Designing a nanobody against a DUF2200 protein

The target is a bacterial DUF2200 domain-containing protein.

Target sequence: MEKHRIYSVSVASVYPHYVAKAEKKGRTKAEVDEIICWLTGYGPQALDDQLAKNTSLENFFAQAPRMNPSRSLITGVICGVRVEEIQDTTMREIRYLDKLIDELAKGKAMDKILRK

Starting nanobody, numbered sequentially rather than by an antibody scheme: DVQLVESGGGLVQPGGSLRLSCAASGFTYDDSYMGWFRQAPGKEREFIGAINWDTGLTYYADSEQGRFTISRDNSKNTLYLQMNSLRPEDTAVYYCAKTEYDDILFYEPRIYDYWGQGTLVTVSS

Here is the predicted structure of the unmutated complex.
């Protein structure tokens, strides 16, 4: 199976960019963390542990305690691509997170971001 | 339309320093990434680092280990790359690039929509 180089990038290297994007728009790190935890099933301490270990994006999602089944309700465009049309599983998980953080930065309420 | 023009390349001795500039036009304050890439003869284009134009947050390729610094001057709409402790293997054409979107995959050249023509850096004794 051919691995995409992007998947070896650590979650810790992109995480500050998510937080900065949210905080620039008056949202909080706590909200970013809640979104990540909702998506992946990591608890807050487990998330911190993964960041401290420099876990790759690929392993971060592969080792997730439980990827939220409601993530399939995430649709729409992020960075010019419709998330529901992404075939590669790892890339789709990354883009789900991207989409949710973009919604946060655009002012969407948490109860609308966290699909049910 | 977005235009990017690199300058500041040239011949430098090993151990030397060089500062590259990328003059950008056709946009003002947006939440996208600008990045620096390089391409040595016969090699693939290599990511050096990027900056989010809105937040100012930077990211660098692990291989550079603190030798290179990216900065910007919003008043001049200009991106900079400060290169220190240069080595012969740093010889390449250096490019600046800009994404259309605030895409966290900023280390991937395929997501960059706009590219400069490049500036040659030669590190030679």
């Amino acid at each position: 199976m051919e691995k995409h180089r992007i998947y070896s990038v650590s979650v810790a290297s992109v995480y500050p960019h998510y937080v900065a994007k949210a905080e620039k728009k008056g949202r909080t790190k706590a909200e970013v963390d809640e979104i990540i935890c909702w998506l992946t099933g990591y608890g807050p301490q487990a998330l911190d542990d993964q960041l401290a270990k420099n876990t790759s994006l690929e392993n971060f999602f592969a080792q997730a305690p439980r990827m939220n089944p409601s993530r399939s309700l995430i649709t729409g465009v992020i960075c010019g691509v419709r998330v529901e049309e992404i075939q590669d599983t790892t890339m789709r998980e990354i883009r789900y997170l991207d989409k949710l953080i973009d919604e946060l930065a655009k002012g969407k309420a948490m109860d609308k971001i966290l699909r049910k | 339309d977005v235009q990017l023009v690199e300058s500041g390349g040239g011949l430098v001795q090993p151990g030397g320093s060089l500062r590259l500039s990328c003059a950008a036009s056709g946009f003002t304050y947006d939440d996208s990434y600008m990045g620096w890439f390089r391409q040595a003869p016969g090699k693939e284009r290599e990511f050096i680092g990027a900056i989010n134009w809105d937040t100012g947050l930077t990211y660098y390729a692990d291989s550079e280990q603190g030798r290179f610094t990216i900065s910007r001057d919003n008043s001049k709409n200009t991106l900079y790359l400060q290169m220190n402790s240069l080595r012969p293997e740093d010889t390449a054409v250096y490019y600046c690039a800009k994404t259309e979107y605030d895409d966290i995959l900023f280390y991937e050249p395929r997501i960059y929509d706009y590219w400069g023509q490049g500036t040659l850096v030669t590190v030679s004794s």

All structures and binding outcomes here are predicted, not measured.

Trial 1 makes the mutation L105M in the binder's CDR3, and predicted affinity is higher. Leucine lies against target I6, M91 and R95, while methionine keeps I6 and M91 and trades R95 for H4. Nearby, binder E108 gains hydrogen bonds to the backbone of target R5 and I6. A flexible, unbranched hydrophobic side chain may let the loop settle more closely. This variant becomes the current lead.

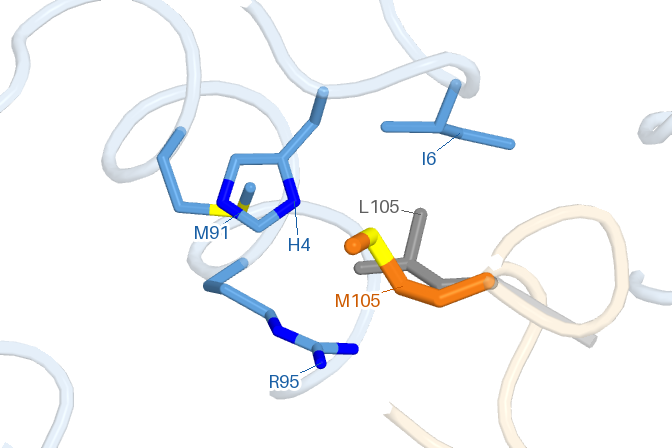
L105M with target H4, I6, M91 and R95, showing the old side chain in gray, the new one in orange and target residues in blue. Here and below, any dashes link polar atoms that lie close in one sampled model; the discussion ignores those that don't recur across predictions.

Trial 2 tries D31Q in CDR1, which is predicted to be harmless but no real help. Aspartate has no stable partner, and glutamine only grazes target K25. Binder L57 and F106 gain contact with target H17 as binder I104 loses it, and binder E108 gives up its hydrogen bond to target I6. These changes may roughly cancel, and the mutation is not kept.

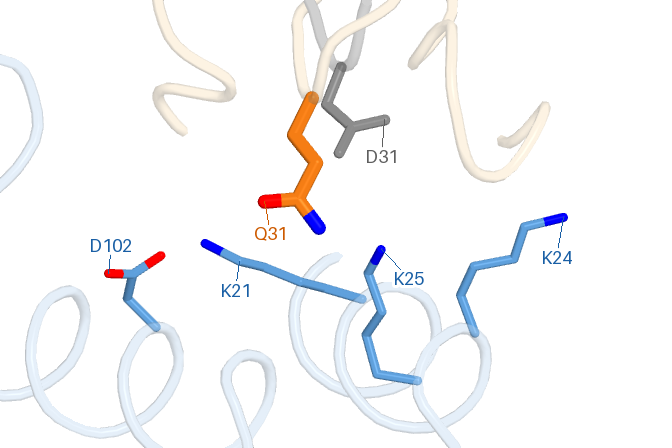
D31Q with the target's K21, K24, K25 and D102.

Trial 3 combines Y29S in CDR1 with P109E in CDR3, and the pair outperforms the current lead in silico. Neither position holds a steady contact with the target before or after, so contacts do not explain the gain. Replacing proline could free the CDR3 backbone, but neither mutation is tested alone. Both are carried forward.

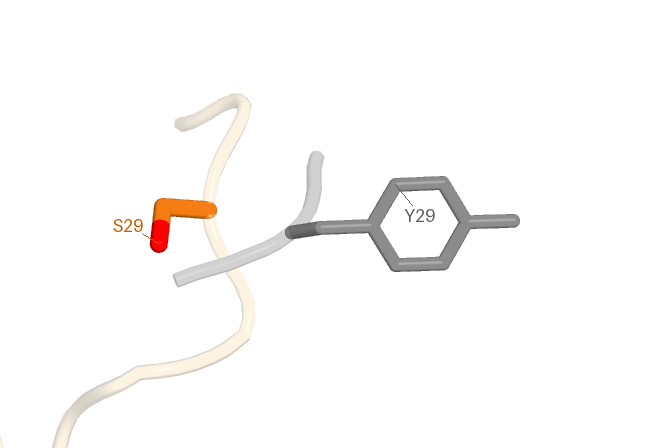
Y29S, with the old binder laid onto the new pose and no target residue near enough to draw.

Trial 4, T58Y in CDR2, scores below the current lead and is dropped. Neither threonine nor tyrosine engages the target, but the neighboring binder L57 loses its contact with target P16. The bulky ring may disturb how this stretch of CDR2 sits.

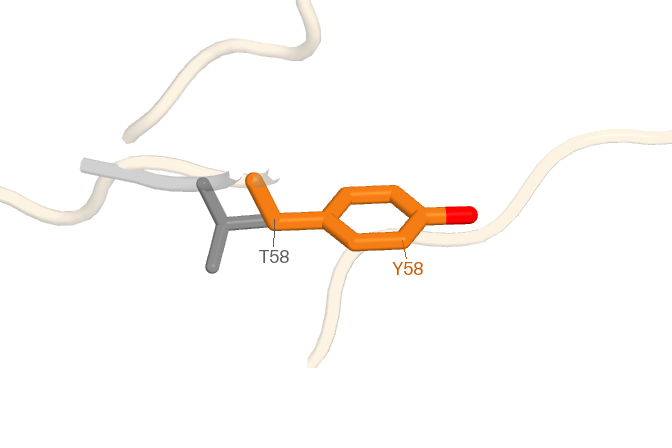
T58Y, with no target residue near enough to draw.

Trial 5 introduces N52H, also in CDR2, and it is expected to hurt. Asparagine and histidine both merely brush target H17, so the contacts offer no clear cause. The current lead is unchanged.

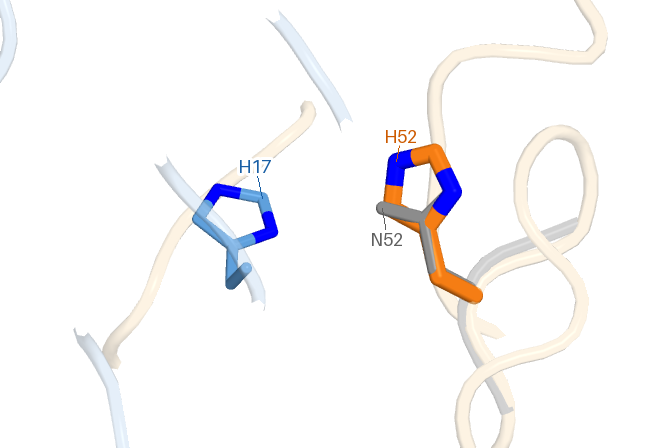
N52H beside target H17.

Trial 6 puts N52H and T58Y together, and predicted affinity is lower than the current lead's. Binder position 52 still skims target H17, and position 58 still has no partner. Binder D102 gains packing against target K21, and binder Y107 a hydrogen bond to target S13, so added contacts need not mean a better design. The pair is discarded.

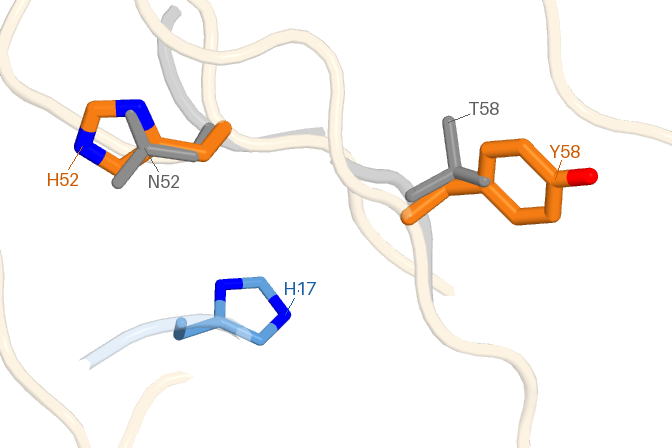
N52H and T58Y, with target H17.

Trial 7 pairs N52H with T99Q in CDR3, and this variant scores above the current lead. H52 remains at the fringe of target H17, and neither residue at binder position 99 makes a steady target contact. The gains are elsewhere: binder L57 meets target H17, binder Y59 hydrogen-bonds to the backbone of target S13, and binder I104 reaches target V14. Since N52H alone underperforms, T99Q makes the difference in this background, perhaps by adjusting how the loops sit. Whether it would help without H52 is unknown. Both mutations join the current lead.

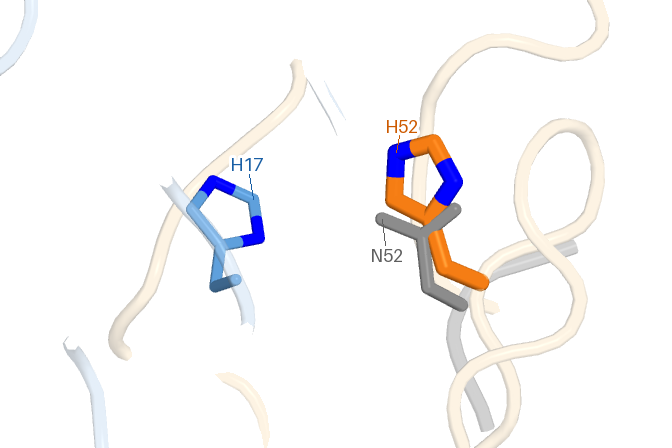
N52H in the variant that also carries T99Q, with target H17.

Trial 8 makes M105R in CDR3, which is predicted to be very harmful. Methionine rests on target I6 and M91, whereas arginine keeps only I6 and brings a positive charge close to target R95. Other CDR3 contacts go too, including binder D103 with target C79 and the hydrogen bond from binder R110 to target H4. Charge repulsion and lost hydrophobic packing are the likely causes. M105 stays.

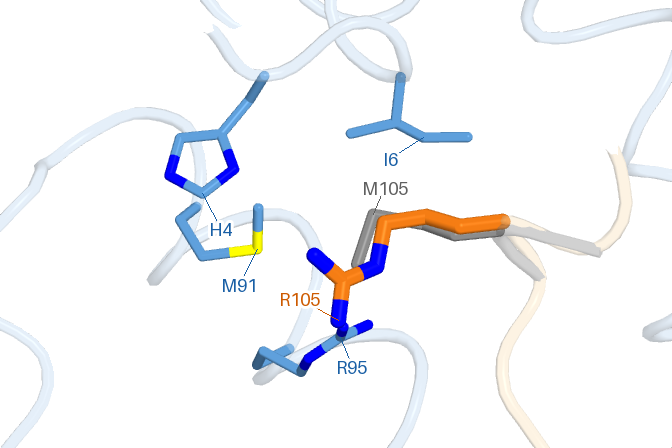
M105R with target H4, I6, M91 and R95.

Trial 9 combines Y59H in CDR2 with D102N in CDR3, and predicted affinity is far lower. In the current lead, binder Y59 hydrogen-bonds to the backbone of target S13, and binder D102 forms a salt bridge with target K21. The variant has no reliable pose, so its contacts cannot be read. Histidine has less reach than tyrosine and asparagine lacks aspartate's charge, so either could be responsible. Neither is kept.

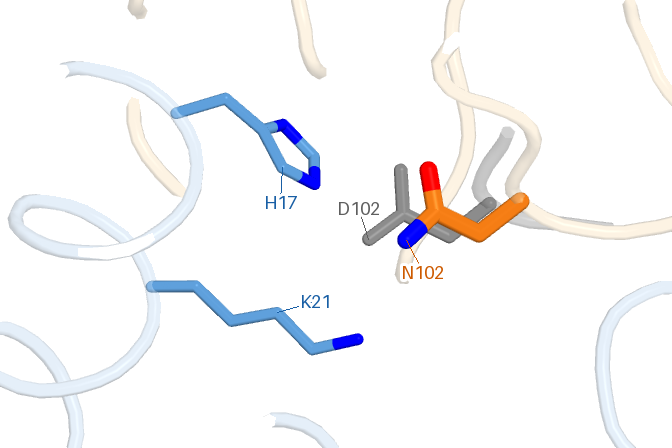
D102N with target H17 and K21.

Trial 10, I104H in CDR3, underperforms badly in silico and is rejected. Isoleucine nestles among target I6, V14, H17 and Y18, and with histidine the binder can no longer be placed with confidence. A polar, flat ring probably suits this largely hydrophobic pocket poorly.

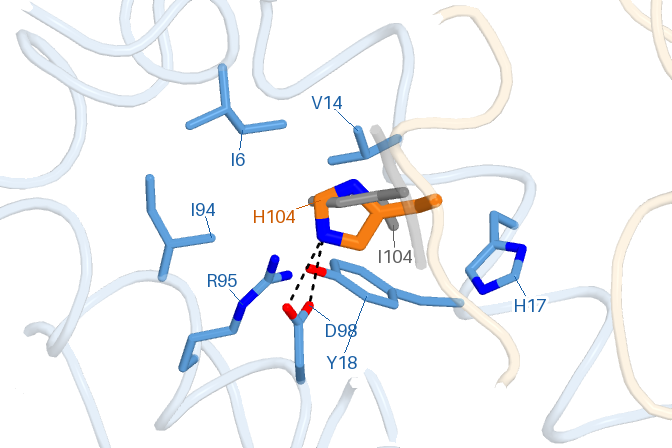
I104H with target residues including I6, V14, H17 and Y18.

Trial 11 makes D102S in CDR3, and it scores far below the current lead. Serine cannot replace the salt bridge to target K21, and no trustworthy pose emerges. This single mutation suggests that the negative charge matters, which would also fit the D102N variant in trial 9. The binder keeps D102.

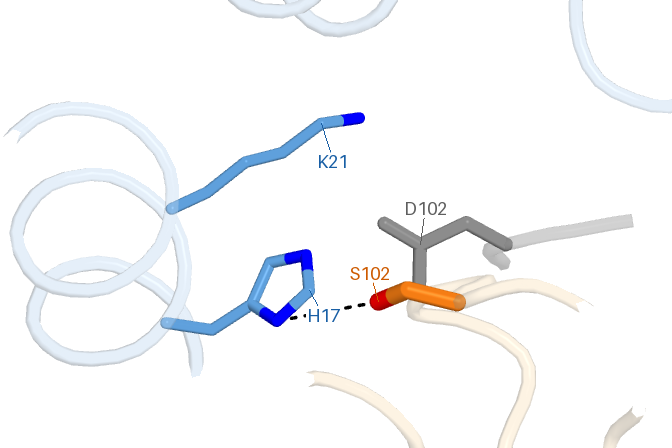
D102S with target H17 and K21.

Trial 12 changes two CDR3 residues, M105L and R110S, and together they are expected to hurt. Leucine touches target H4 and I6 but lacks methionine's contact with target M91, while serine loses arginine's hydrogen bond to target H4. The result agrees with the preference for methionine in trial 1, though the cost cannot be divided between the mutations. Both are set aside.

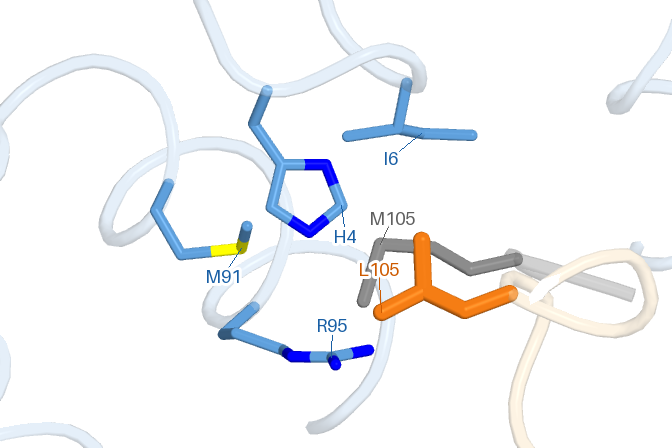
M105L with target H4, I6, M91 and R95.

Trial 13 tries I104L in CDR3, and predicted affinity is much lower. Leucine retains target H17 and Y18 but exchanges target I6 and V14 for K21 and I101. The pose shifts: binder D31 gains a salt bridge with target K25, while binder T55, Y59 and Y101 lose their respective contacts with target A20, S13 and C79. Leucine differs from isoleucine only in where it branches, so the pocket appears to select for shape as well as hydrophobicity. I104 stays.

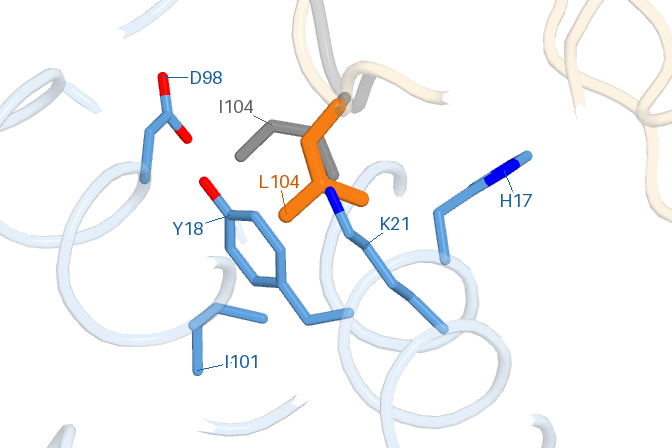
I104L with target H17, Y18, K21, D98 and I101, the old binder laid onto the new pose.

Trial 14 introduces R110L in CDR3, a mutation predicted to be severely harmful. Arginine hydrogen-bonds to target H4, which a leucine side chain cannot do, and the variant finds no convincing pose. Together with trial 12, this suggests that the position needs a long polar side chain. R110 is retained.

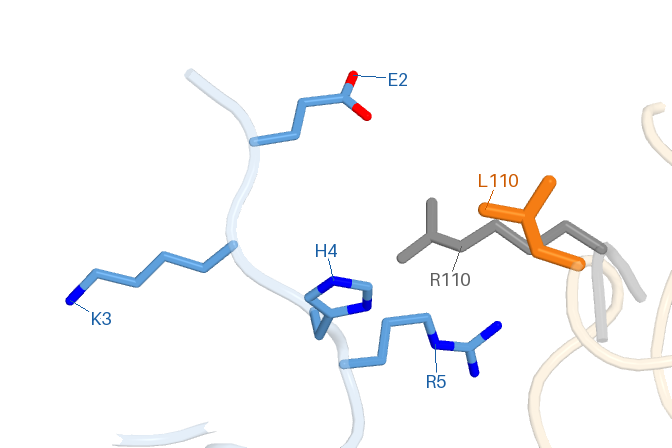
R110L with target E2, K3, H4 and R5, the variant laid onto the earlier design's pose.

Trial 15 combines T55W in CDR2 with I104Y in CDR3, and the result scores far below the current lead. Binder T55 had rested on target A20 and binder I104 had filled its pocket, but the new pose is too uncertain to interpret. Either large ring could crowd its site. The other substitutions at 104 cast suspicion on tyrosine without clearing tryptophan, and neither is adopted.

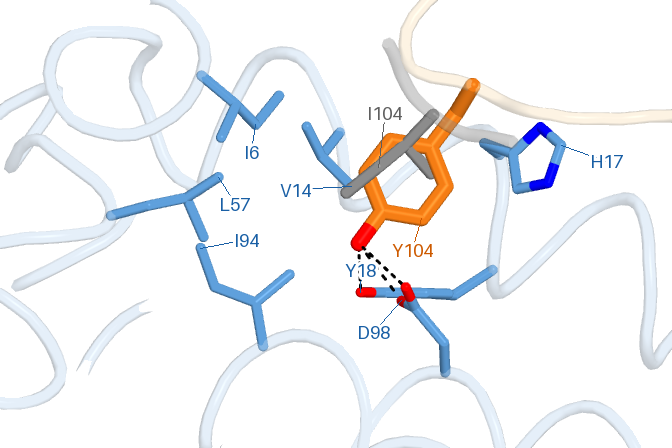
I104Y with target residues including I6, V14, H17 and Y18.

Trial 16 pairs Y33S in CDR1 with M105Q in CDR3, and it underperforms in silico. Serine loses tyrosine's hydrogen bond and packing with target H17, while glutamine keeps target I6 but not M91. CDR2 contacts rearrange, with binder H52 and Y59 engaging target H17 as binder L57 leaves target P16 and H17. Each mutation removes packing, so both may contribute. The current lead stands.

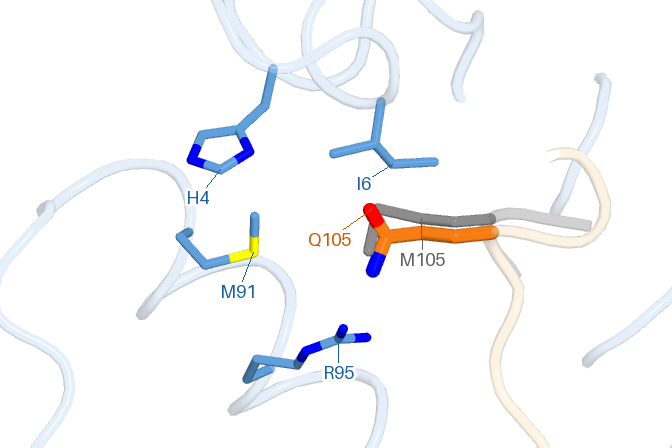
M105Q with target H4, I6, M91 and R95.

Trial 17 makes Y33T alone, and it is expected to hurt greatly. Threonine has no lasting contact with target H17. Binder H52 and Y59 again take up that histidine, with Y59 giving up its bond to target S13, but they apparently cannot replace tyrosine's ring and hydroxyl. The contacts do not explain why this fares worse than the double mutation in trial 16. Y33 is kept.

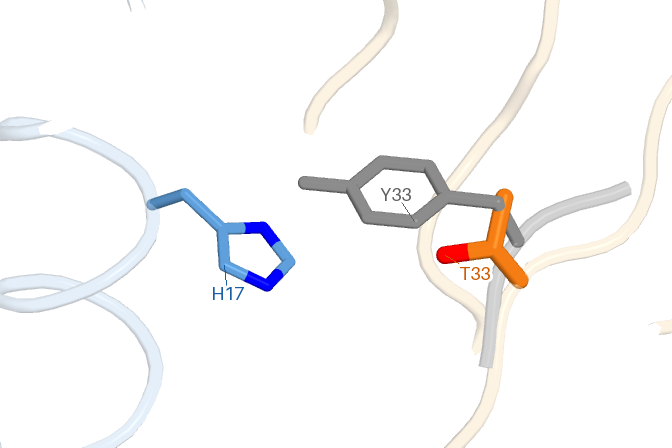
Y33T beside target H17.

Trial 18 tests Y101D in CDR3, and predicted affinity is far lower. Tyrosine lies against C79 and G80 in a target loop, whereas aspartate finds no stable partner. The binder shifts, gaining a salt bridge from its D54 to target K24 but losing contacts with target A20, V9 and H4. A broad ring probably covers this loop in a way that a short, charged side chain cannot. The mutation is rejected.

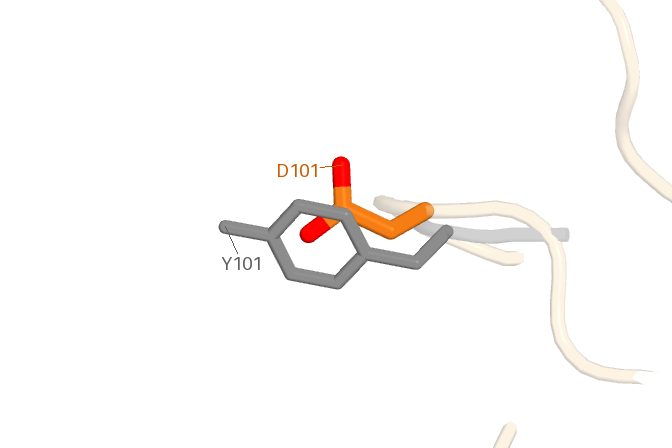
Y101D, with the old binder laid onto the new pose and no target residue near enough to draw.

The best design overall is the one from trial 7, carrying Y29S, N52H, T99Q, L105M and P109E. It scores far above the starting nanobody, and its interface is predicted with moderate confidence.

Final sequence: DVQLVESGGGLVQPGGSLRLSCAASGFTSDDSYMGWFRQAPGKEREFIGAIHWDTGLTYYADSEQGRFTISRDNSKNTLYLQMNSLRPEDTAVYYCAKQEYDDIMFYEERIYDYWGQGTLVTVSS

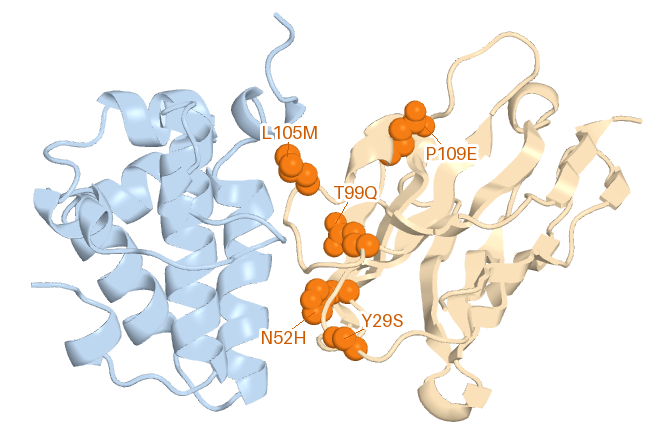
The final complex, with the target in pale blue, the binder in pale orange and side chains that differ from the start as orange spheres.

The predictions favor a binder whose CDR3 carries most of the interface. They call for isoleucine at 104, fitted among target I6, V14, H17 and Y18, and a flexible hydrophobic methionine at 105 against target I6 and M91. Around these, they favor an aromatic ring at binder 101 on target C79 and G80, a negative charge at binder 102 facing target K21, and arginine at binder 110 to hydrogen-bond with target H4. In CDR1, tyrosine at 33 is preferred for target H17. CDR2 adds contacts along the same target helix, though their individual worth is untested. The binder pairs S29 with E109 and H52 with Q99 are also favored, despite little direct contact.

The predictions argue against a positive charge at binder 105 near target R95, a ring or altered branching at 104, loss of the charge at 102, leucine at 110, tyrosine at 58, and small side chains in place of the binder's tyrosines at 33 and 101.